Researcher: How does a small protein grip a surface where greasy side chains sit among arginines and exposed backbone groups, whose polar partners must compete with water? That is the problem at this site on a DUF3372 domain-containing protein from a Pseudomonadota bacterium.

The target: MNQAFLDLIRIRKESPLFRLRTGDEINARVHFLETELGSAQPPGLLIMEVVDEAAGANLDPRFTRMLVALNVTNETMNFSHASFTGANLEKLYGKGAFAQEGGSGALNLPPRSITIWGQR

The starting minibinder, 89 residues long: KKKKKKKKKERRQEVRMLAYILSPLLVSEGGDAESKFETLAEFIKDTFGIEPDAVLDIIRKVVKKAGSTSDRDVILELFMEEMDELLDQ

Structure prediction before any mutation:
Amino acid sequence: MNQAFLDLIRIRKESPLFRLRTGDEINARVHFLETELGSAQPPGLLIMEVVDEAAGANLDPRFTRMLVALNVTNETMNFSHASFTGANLEKLYGKGAFAQEGGSGALNLPPRSITIWGQR
Amino acid sequence: KKKKKKKKKERRQEVRMLAYILSPLLVSEGGDAESKFETLAEFIKDTFGIEPDAVLDIIRKVVKKAGSTSDRDVILELFMEEMDELLDQ
């Protein structure tokens, strides 16, 4: 079994945010940030956030959200979002990068990749 | 051979783990659902060499069978039942 699969197992085991069971909980915590771009959404990009705070309840003492980024294109893709400004993202999985440039945060996503961050 | 059977079992476990992490995509009520299904299918193609149209058909079937059910475990099991036929190829 390769190390990447073992890392995903560990991430799932360590965070309740990847173990949401019901549609109500999923809809309350899960958002797809790329959809905010409407018709400007790049094909083959998916940015799933799972927020820790919902209706006064917190599940993960380590992180305020998880970010899962998929780039299924053959090109390196960048993605910015207002919530990335000043964010402290810890990479948990994958090859993507995150940087603050000029006061805004951007994900840099290699071709054909999945990356997972936890925000502190 | 044993090695081939073990590799098939590992592929199934890997598909299940990725589907588990991304399962909110299958449950979420948000718009643009079809675009998300296409992205997931393409990712599975990239990772496992499975035709994206076949995976996309499975996703659509699972979502239809689930109807108003929003239990992540039920949806994941439906997805894996359909995927098992492709993974046996």

Modeller: Every structure and outcome here is a computer prediction, with no binding measurements behind it. The binder lays helices 1 and 2 across the target's first helix and strands, while the start of helix 4 meets a target loop. Mutations are always in the binder, and each design is compared with its parent, the best so far.

Researcher: What does p.Gln13Asn do in helix 1?

Modeller: The modelled interface deteriorates. Gln13 rests against target Phe5, whereas Asn only grazes it. The amide survives, so the loss probably reflects a side chain one methylene too short.

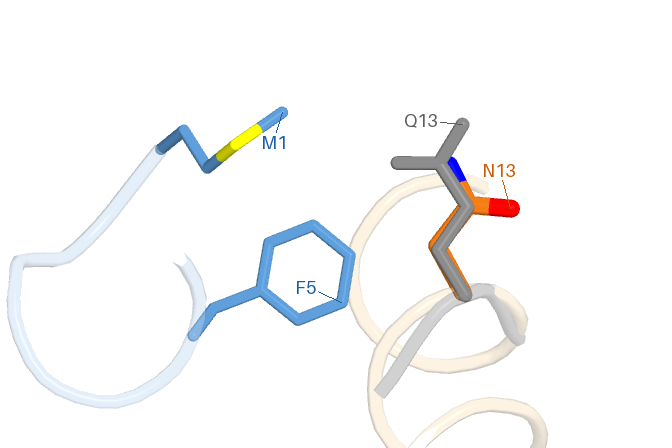
Binder p.Gln13Asn near target Met1 and Phe5, with the old side chain gray, the new one orange and target residues blue. Here and below, any dashes link polar atoms that lie close in one sampled model; the text counts only contacts that most of the models share.

Researcher: And p.Phe43Val+p.Asp73Glu, in helices 2 and 4?

Modeller: That design scores far below the parent. Phe43 covers target Leu70, Val72 and Ile114, but Val reaches only Leu70. Residue 73 hardly meets target Arg21 in either form. Lost hydrophobic coverage is the likelier cause, though the mutations are not separated.

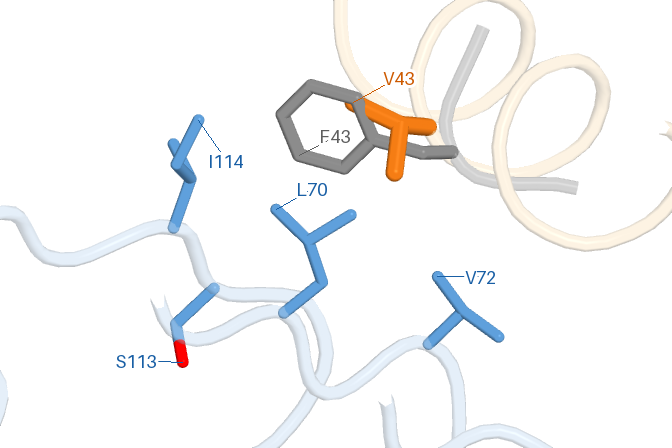
Binder p.Phe43Val with target Leu70, Val72, Ser113 and Ile114.

Researcher: What about p.Arg72Ala, in helix 4?

Modeller: It underperforms badly in silico. Ala keeps the backbone hydrogen bond and packing with target Arg21, but cannot replace the arginine side chain's hydrogen bond to the backbone of target Leu20. That bond may help fix the binder against this loop.

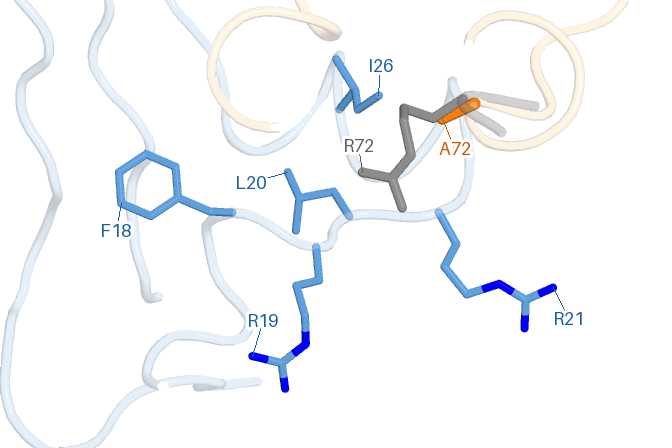
Binder p.Arg72Ala beside target Leu20 and Arg21.

Researcher: How does p.Glu29Leu+p.Arg72Lys fare?

Modeller: Far below the parent, with no reliable placement on the target. In the parent, Glu29 lies in a loop against target Asn27. Lys keeps arginine's charge without its broad hydrogen-bonding guanidinium group, but either mutation could be responsible.

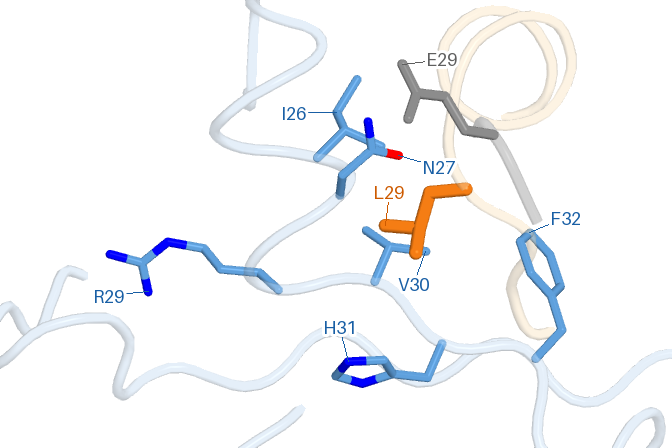
Binder p.Glu29Leu, overlaid on the parent's pose, near target Ile26, Asn27 and Arg29.

Researcher: And p.Phe43Ile+p.Arg72Glu?

Modeller: The modelled interface deteriorates sharply, and the binder's position becomes uncertain. Ile removes the ring that covers target Leu70, Val72 and Ile114, while Glu cannot donate a hydrogen bond to the target backbone. Their shares of the damage are unknown.

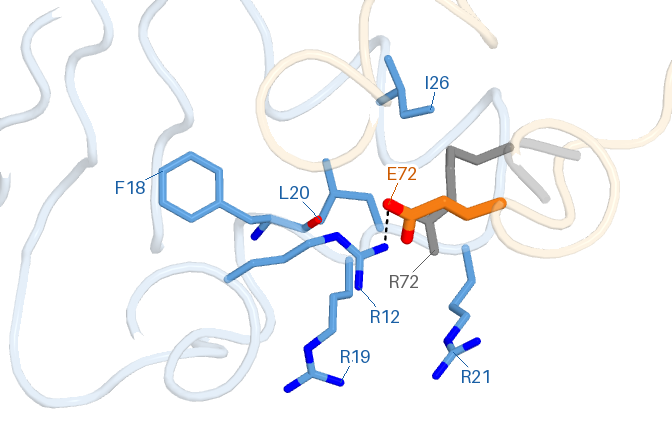
Binder p.Arg72Glu with target Arg19, Leu20 and Arg21.

Researcher: What happens with p.Leu25Ile+p.Lys36Tyr, in helices 1 and 2?

Modeller: It underperforms by a wide margin in silico, leaving no trustworthy arrangement to inspect. Both original residues lie against target Phe32 and Leu46. Branching near the backbone or a rigid ring might disturb that shared fit.

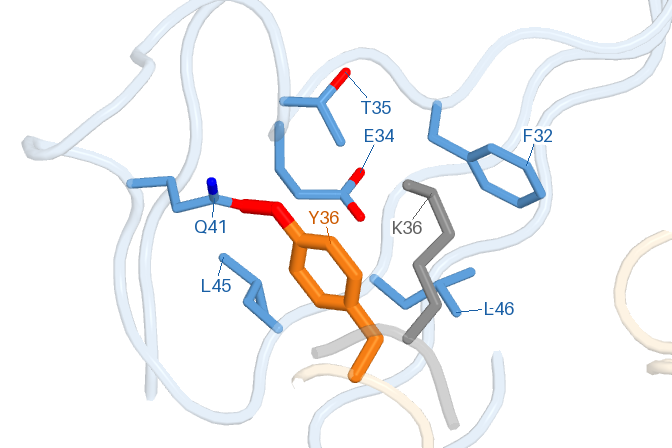
Binder p.Lys36Tyr near target Phe32, Gln41 and Leu46.

Researcher: Does p.Asp71Asn, in the loop before helix 4, matter?

Modeller: It scores level with the parent, which stays. Asp71 forms a salt bridge with target Arg21, and neutral Asn scarcely contacts it. That charge pair appears dispensable, perhaps because water competes for it.

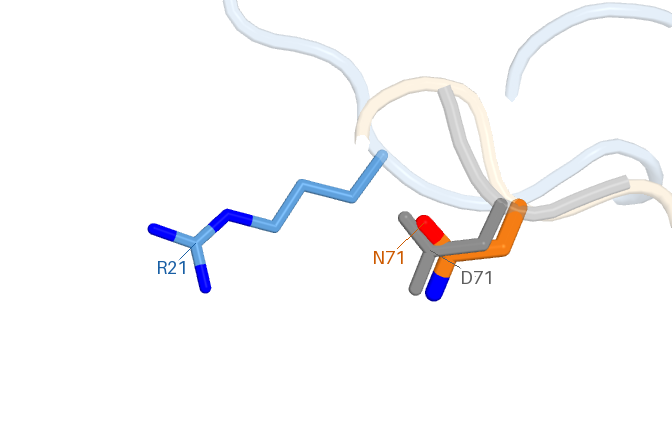
Binder p.Asp71Asn beside target Arg21.

Researcher: What about p.Gln13Phe?

Modeller: The modelled interface holds steady, so Gln stays. Phe trades contact with target Phe5 for Met1 and Ile9, while binder Phe48 picks up Phe5. Taken with the Asn result, this suggests that reach matters more here than polarity.

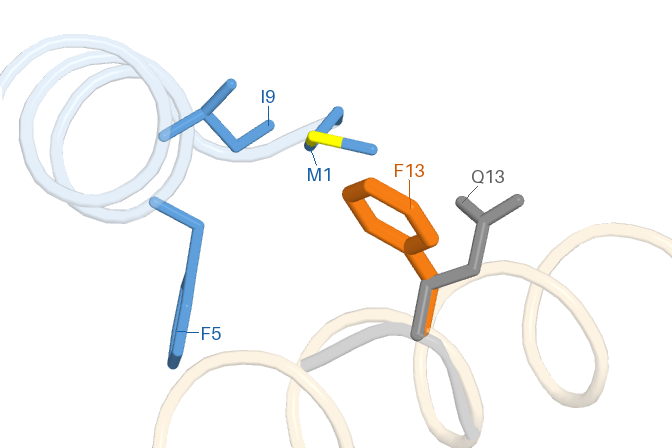
Binder p.Gln13Phe among target Met1, Phe5 and Ile9.

Researcher: And p.Asp46Gln, in helix 2?

Modeller: The modelled interface improves, making this the new parent. Asp46 forms a salt bridge with target Arg112. Gln gives that up but still leans on Arg112, and it also packs against target Val72 and hydrogen-bonds to its backbone. The longer, neutral amide apparently suits this spot better. Elsewhere, binder Asp73 gains a salt bridge with target Arg21.

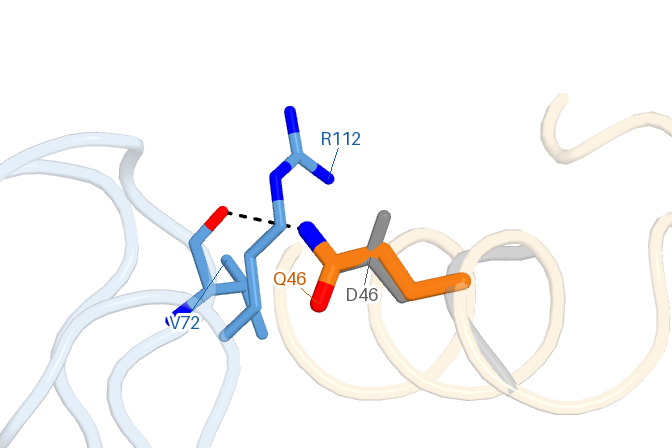
Binder p.Asp46Gln with target Val72 and Arg112.

Researcher: How does p.Thr39Val do, on the same helix?

Modeller: It performs much like the parent in silico and is not kept. Val retains threonine's contacts with target Gly44, Leu70 and Val72 and adds Leu45 and Leu46, while the Asp73 salt bridge disappears. The two side chains have similar shapes, which may matter more than the hydroxyl.

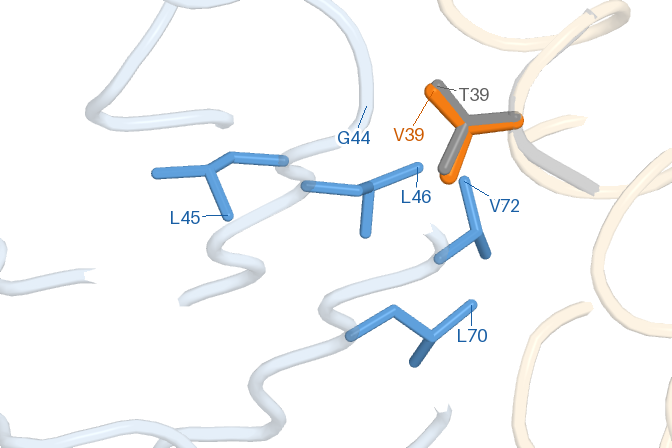
Binder p.Thr39Val against target Gly44, Leu45, Leu46, Leu70 and Val72.

Researcher: What follows from p.Pro24Phe, in helix 1?

Modeller: The design scores far below the parent and has no dependable docking position. Pro24 nestles against target Val30 and Met48. A large ring may not fit there, and removing proline could also reshape the helix.

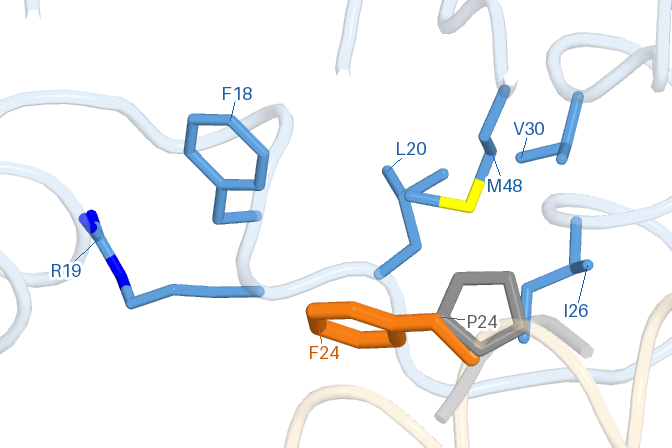
Binder p.Pro24Phe, overlaid on the parent's pose, near target Val30 and Met48.

Researcher: And p.Glu14Asp, also in helix 1?

Modeller: It underperforms in silico. Glu14 touches target Met1 and Phe5, while Asp keeps only Phe5. With charge unchanged, shorter reach is a plausible cause, as is aspartate's weaker preference for helices.

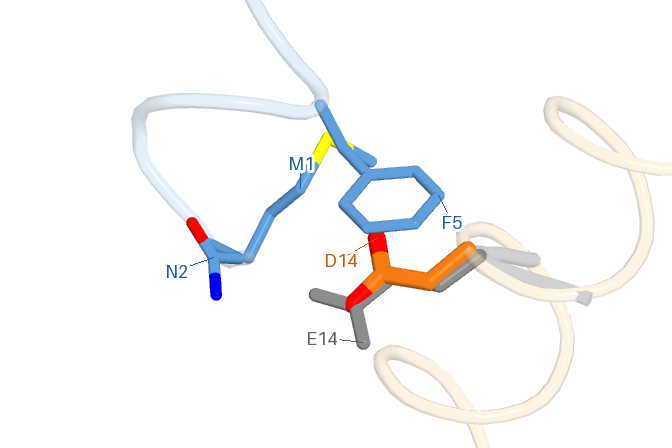
Binder p.Glu14Asp near target Met1, Asn2 and Phe5.

Researcher: What does p.Arg72Leu do?

Modeller: The modelled interface deteriorates greatly. Leu preserves packing against target Arg21 and Ile26 and the backbone bond with Arg21. It loses the hydrogen bonds that arginine makes in this parent to the backbone of target Arg19 and Leu20, so hydrophobic bulk seems a poor substitute.

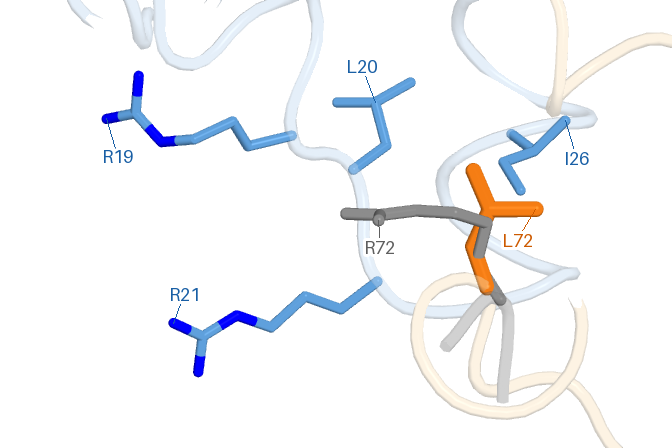
Binder p.Arg72Leu with target Arg19, Leu20, Arg21 and Ile26.

Researcher: How about p.Glu42Asp, in helix 2?

Modeller: That scores below the parent. Both residues lie against target Val72, so the contacts offer no explanation. Aspartate may simply support the helix less well.

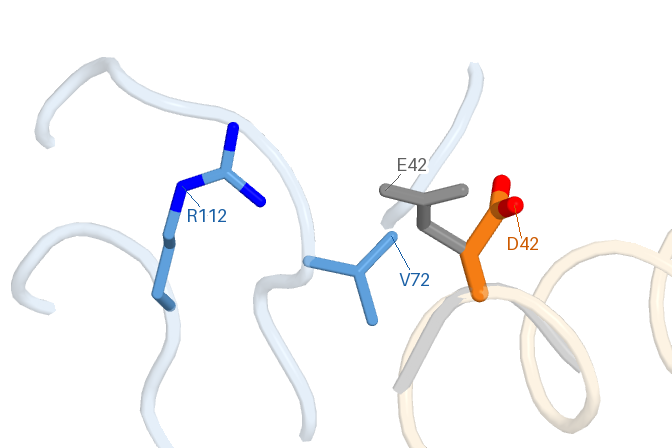
Binder p.Glu42Asp near target Val72 and Arg112.

Researcher: And p.Met17Glu+p.Tyr20Asn, both in helix 1?

Modeller: This design outperforms the parent in silico and replaces it. Met17 lies across target Phe5, Leu8, Ile9 and Arg12. Glu keeps only Ile9 and Arg12, but forms a salt bridge with the latter. Asn20 touches Arg12, as Tyr did. Pairing that charge may outweigh the lost packing, although neither mutation can be credited alone.

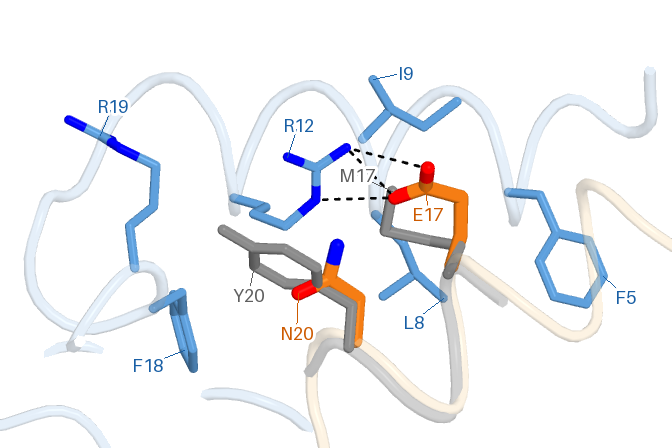
Binder p.Met17Glu+p.Tyr20Asn around target Phe5, Leu8, Ile9 and Arg12.

Researcher: What does p.Arg72Leu do in this parent?

Modeller: It again scores far below. Arg72 contacts target Arg19, Arg21 and Ile26 and hydrogen-bonds to the Leu20 and Arg21 backbone. Leu keeps only Ile26, which reinforces the inference that those polar bonds matter.

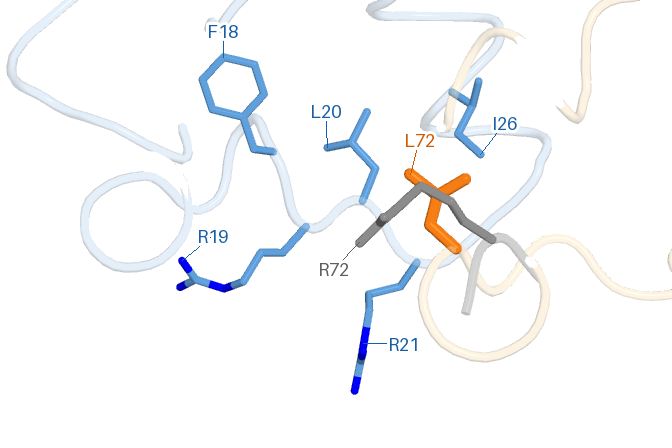
Binder p.Arg72Leu beside target Arg19, Leu20, Arg21 and Ile26.

Researcher: And p.Arg72Ser?

Modeller: It underperforms severely in silico, with no convincing placement. Serine can donate a hydrogen bond, but is probably too short to reach the target backbone as arginine does.

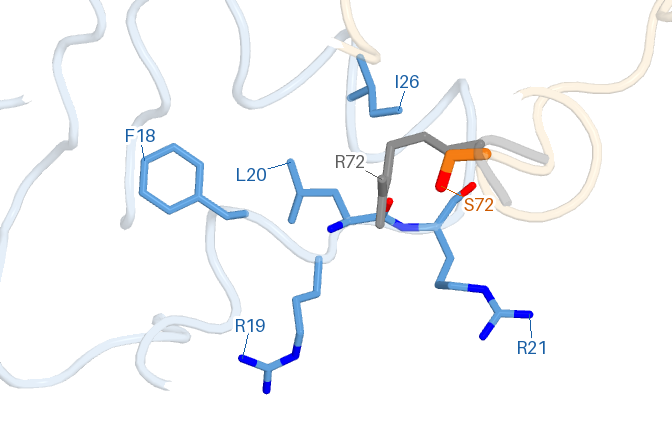
Binder p.Arg72Ser, overlaid on the parent's pose, near target Arg19, Leu20 and Arg21.

Researcher: What about p.Glu29Lys+p.Ser70Asn, both in loops?

Modeller: The modelled interface is essentially unchanged in quality, so the parent stays. Lys29 loses the backbone hydrogen bond and most contact with target Asn27. Asn70 retains serine's backbone bond to target Gly23 and adds packing there. Both positions may be tolerant, or the effects may cancel.

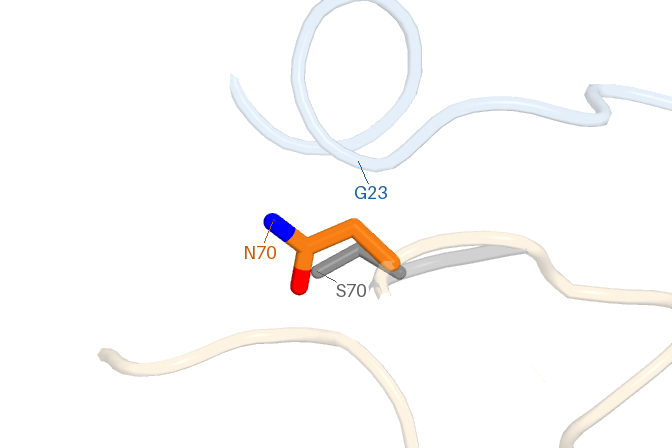
Binder p.Ser70Asn beside target Gly23.

Researcher: Which design is best overall?

Modeller: The one carrying p.Met17Glu+p.Tyr20Asn+p.Asp46Gln. It scores far above the start, and its interface is predicted with confidence.

Its sequence: KKKKKKKKKERRQEVRELANILSPLLVSEGGDAESKFETLAEFIKQTFGIEPDAVLDIIRKVVKKAGSTSDRDVILELFMEEMDELLDQ

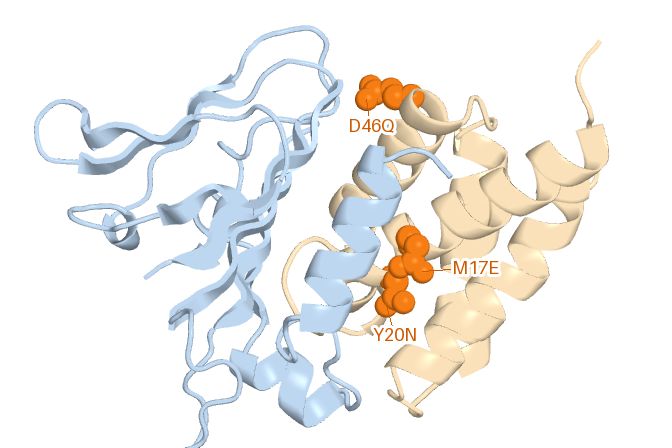
The whole final complex, with the target pale blue, the binder pale orange and side chains that differ from the start as orange spheres.

Researcher: So what does this target want from a binder?

Modeller: The predictions favor a close hydrophobic fit bordered by polar side chains with enough reach. The clearest preference is for binder Arg72, bonding to the target backbone around Leu20. Compact Pro24 suits target Val30 and Met48. Paired mutations suggest, less firmly, keeping aromatic Phe43 over target Leu70, Val72 and Ile114, and Leu25 and Lys36 around target Phe32.

They also favor a neutral amide, binder Gln46, at the backbone of target Val72, and the binder pair Glu17 and Asn20 at target Arg12. Salt bridges need judging individually, since those from binder Asp46 and Asp71 appear expendable. The changes to avoid are replacing Arg72, putting a large ring at position 24, and shortening binder Gln13, Glu14 or Glu42.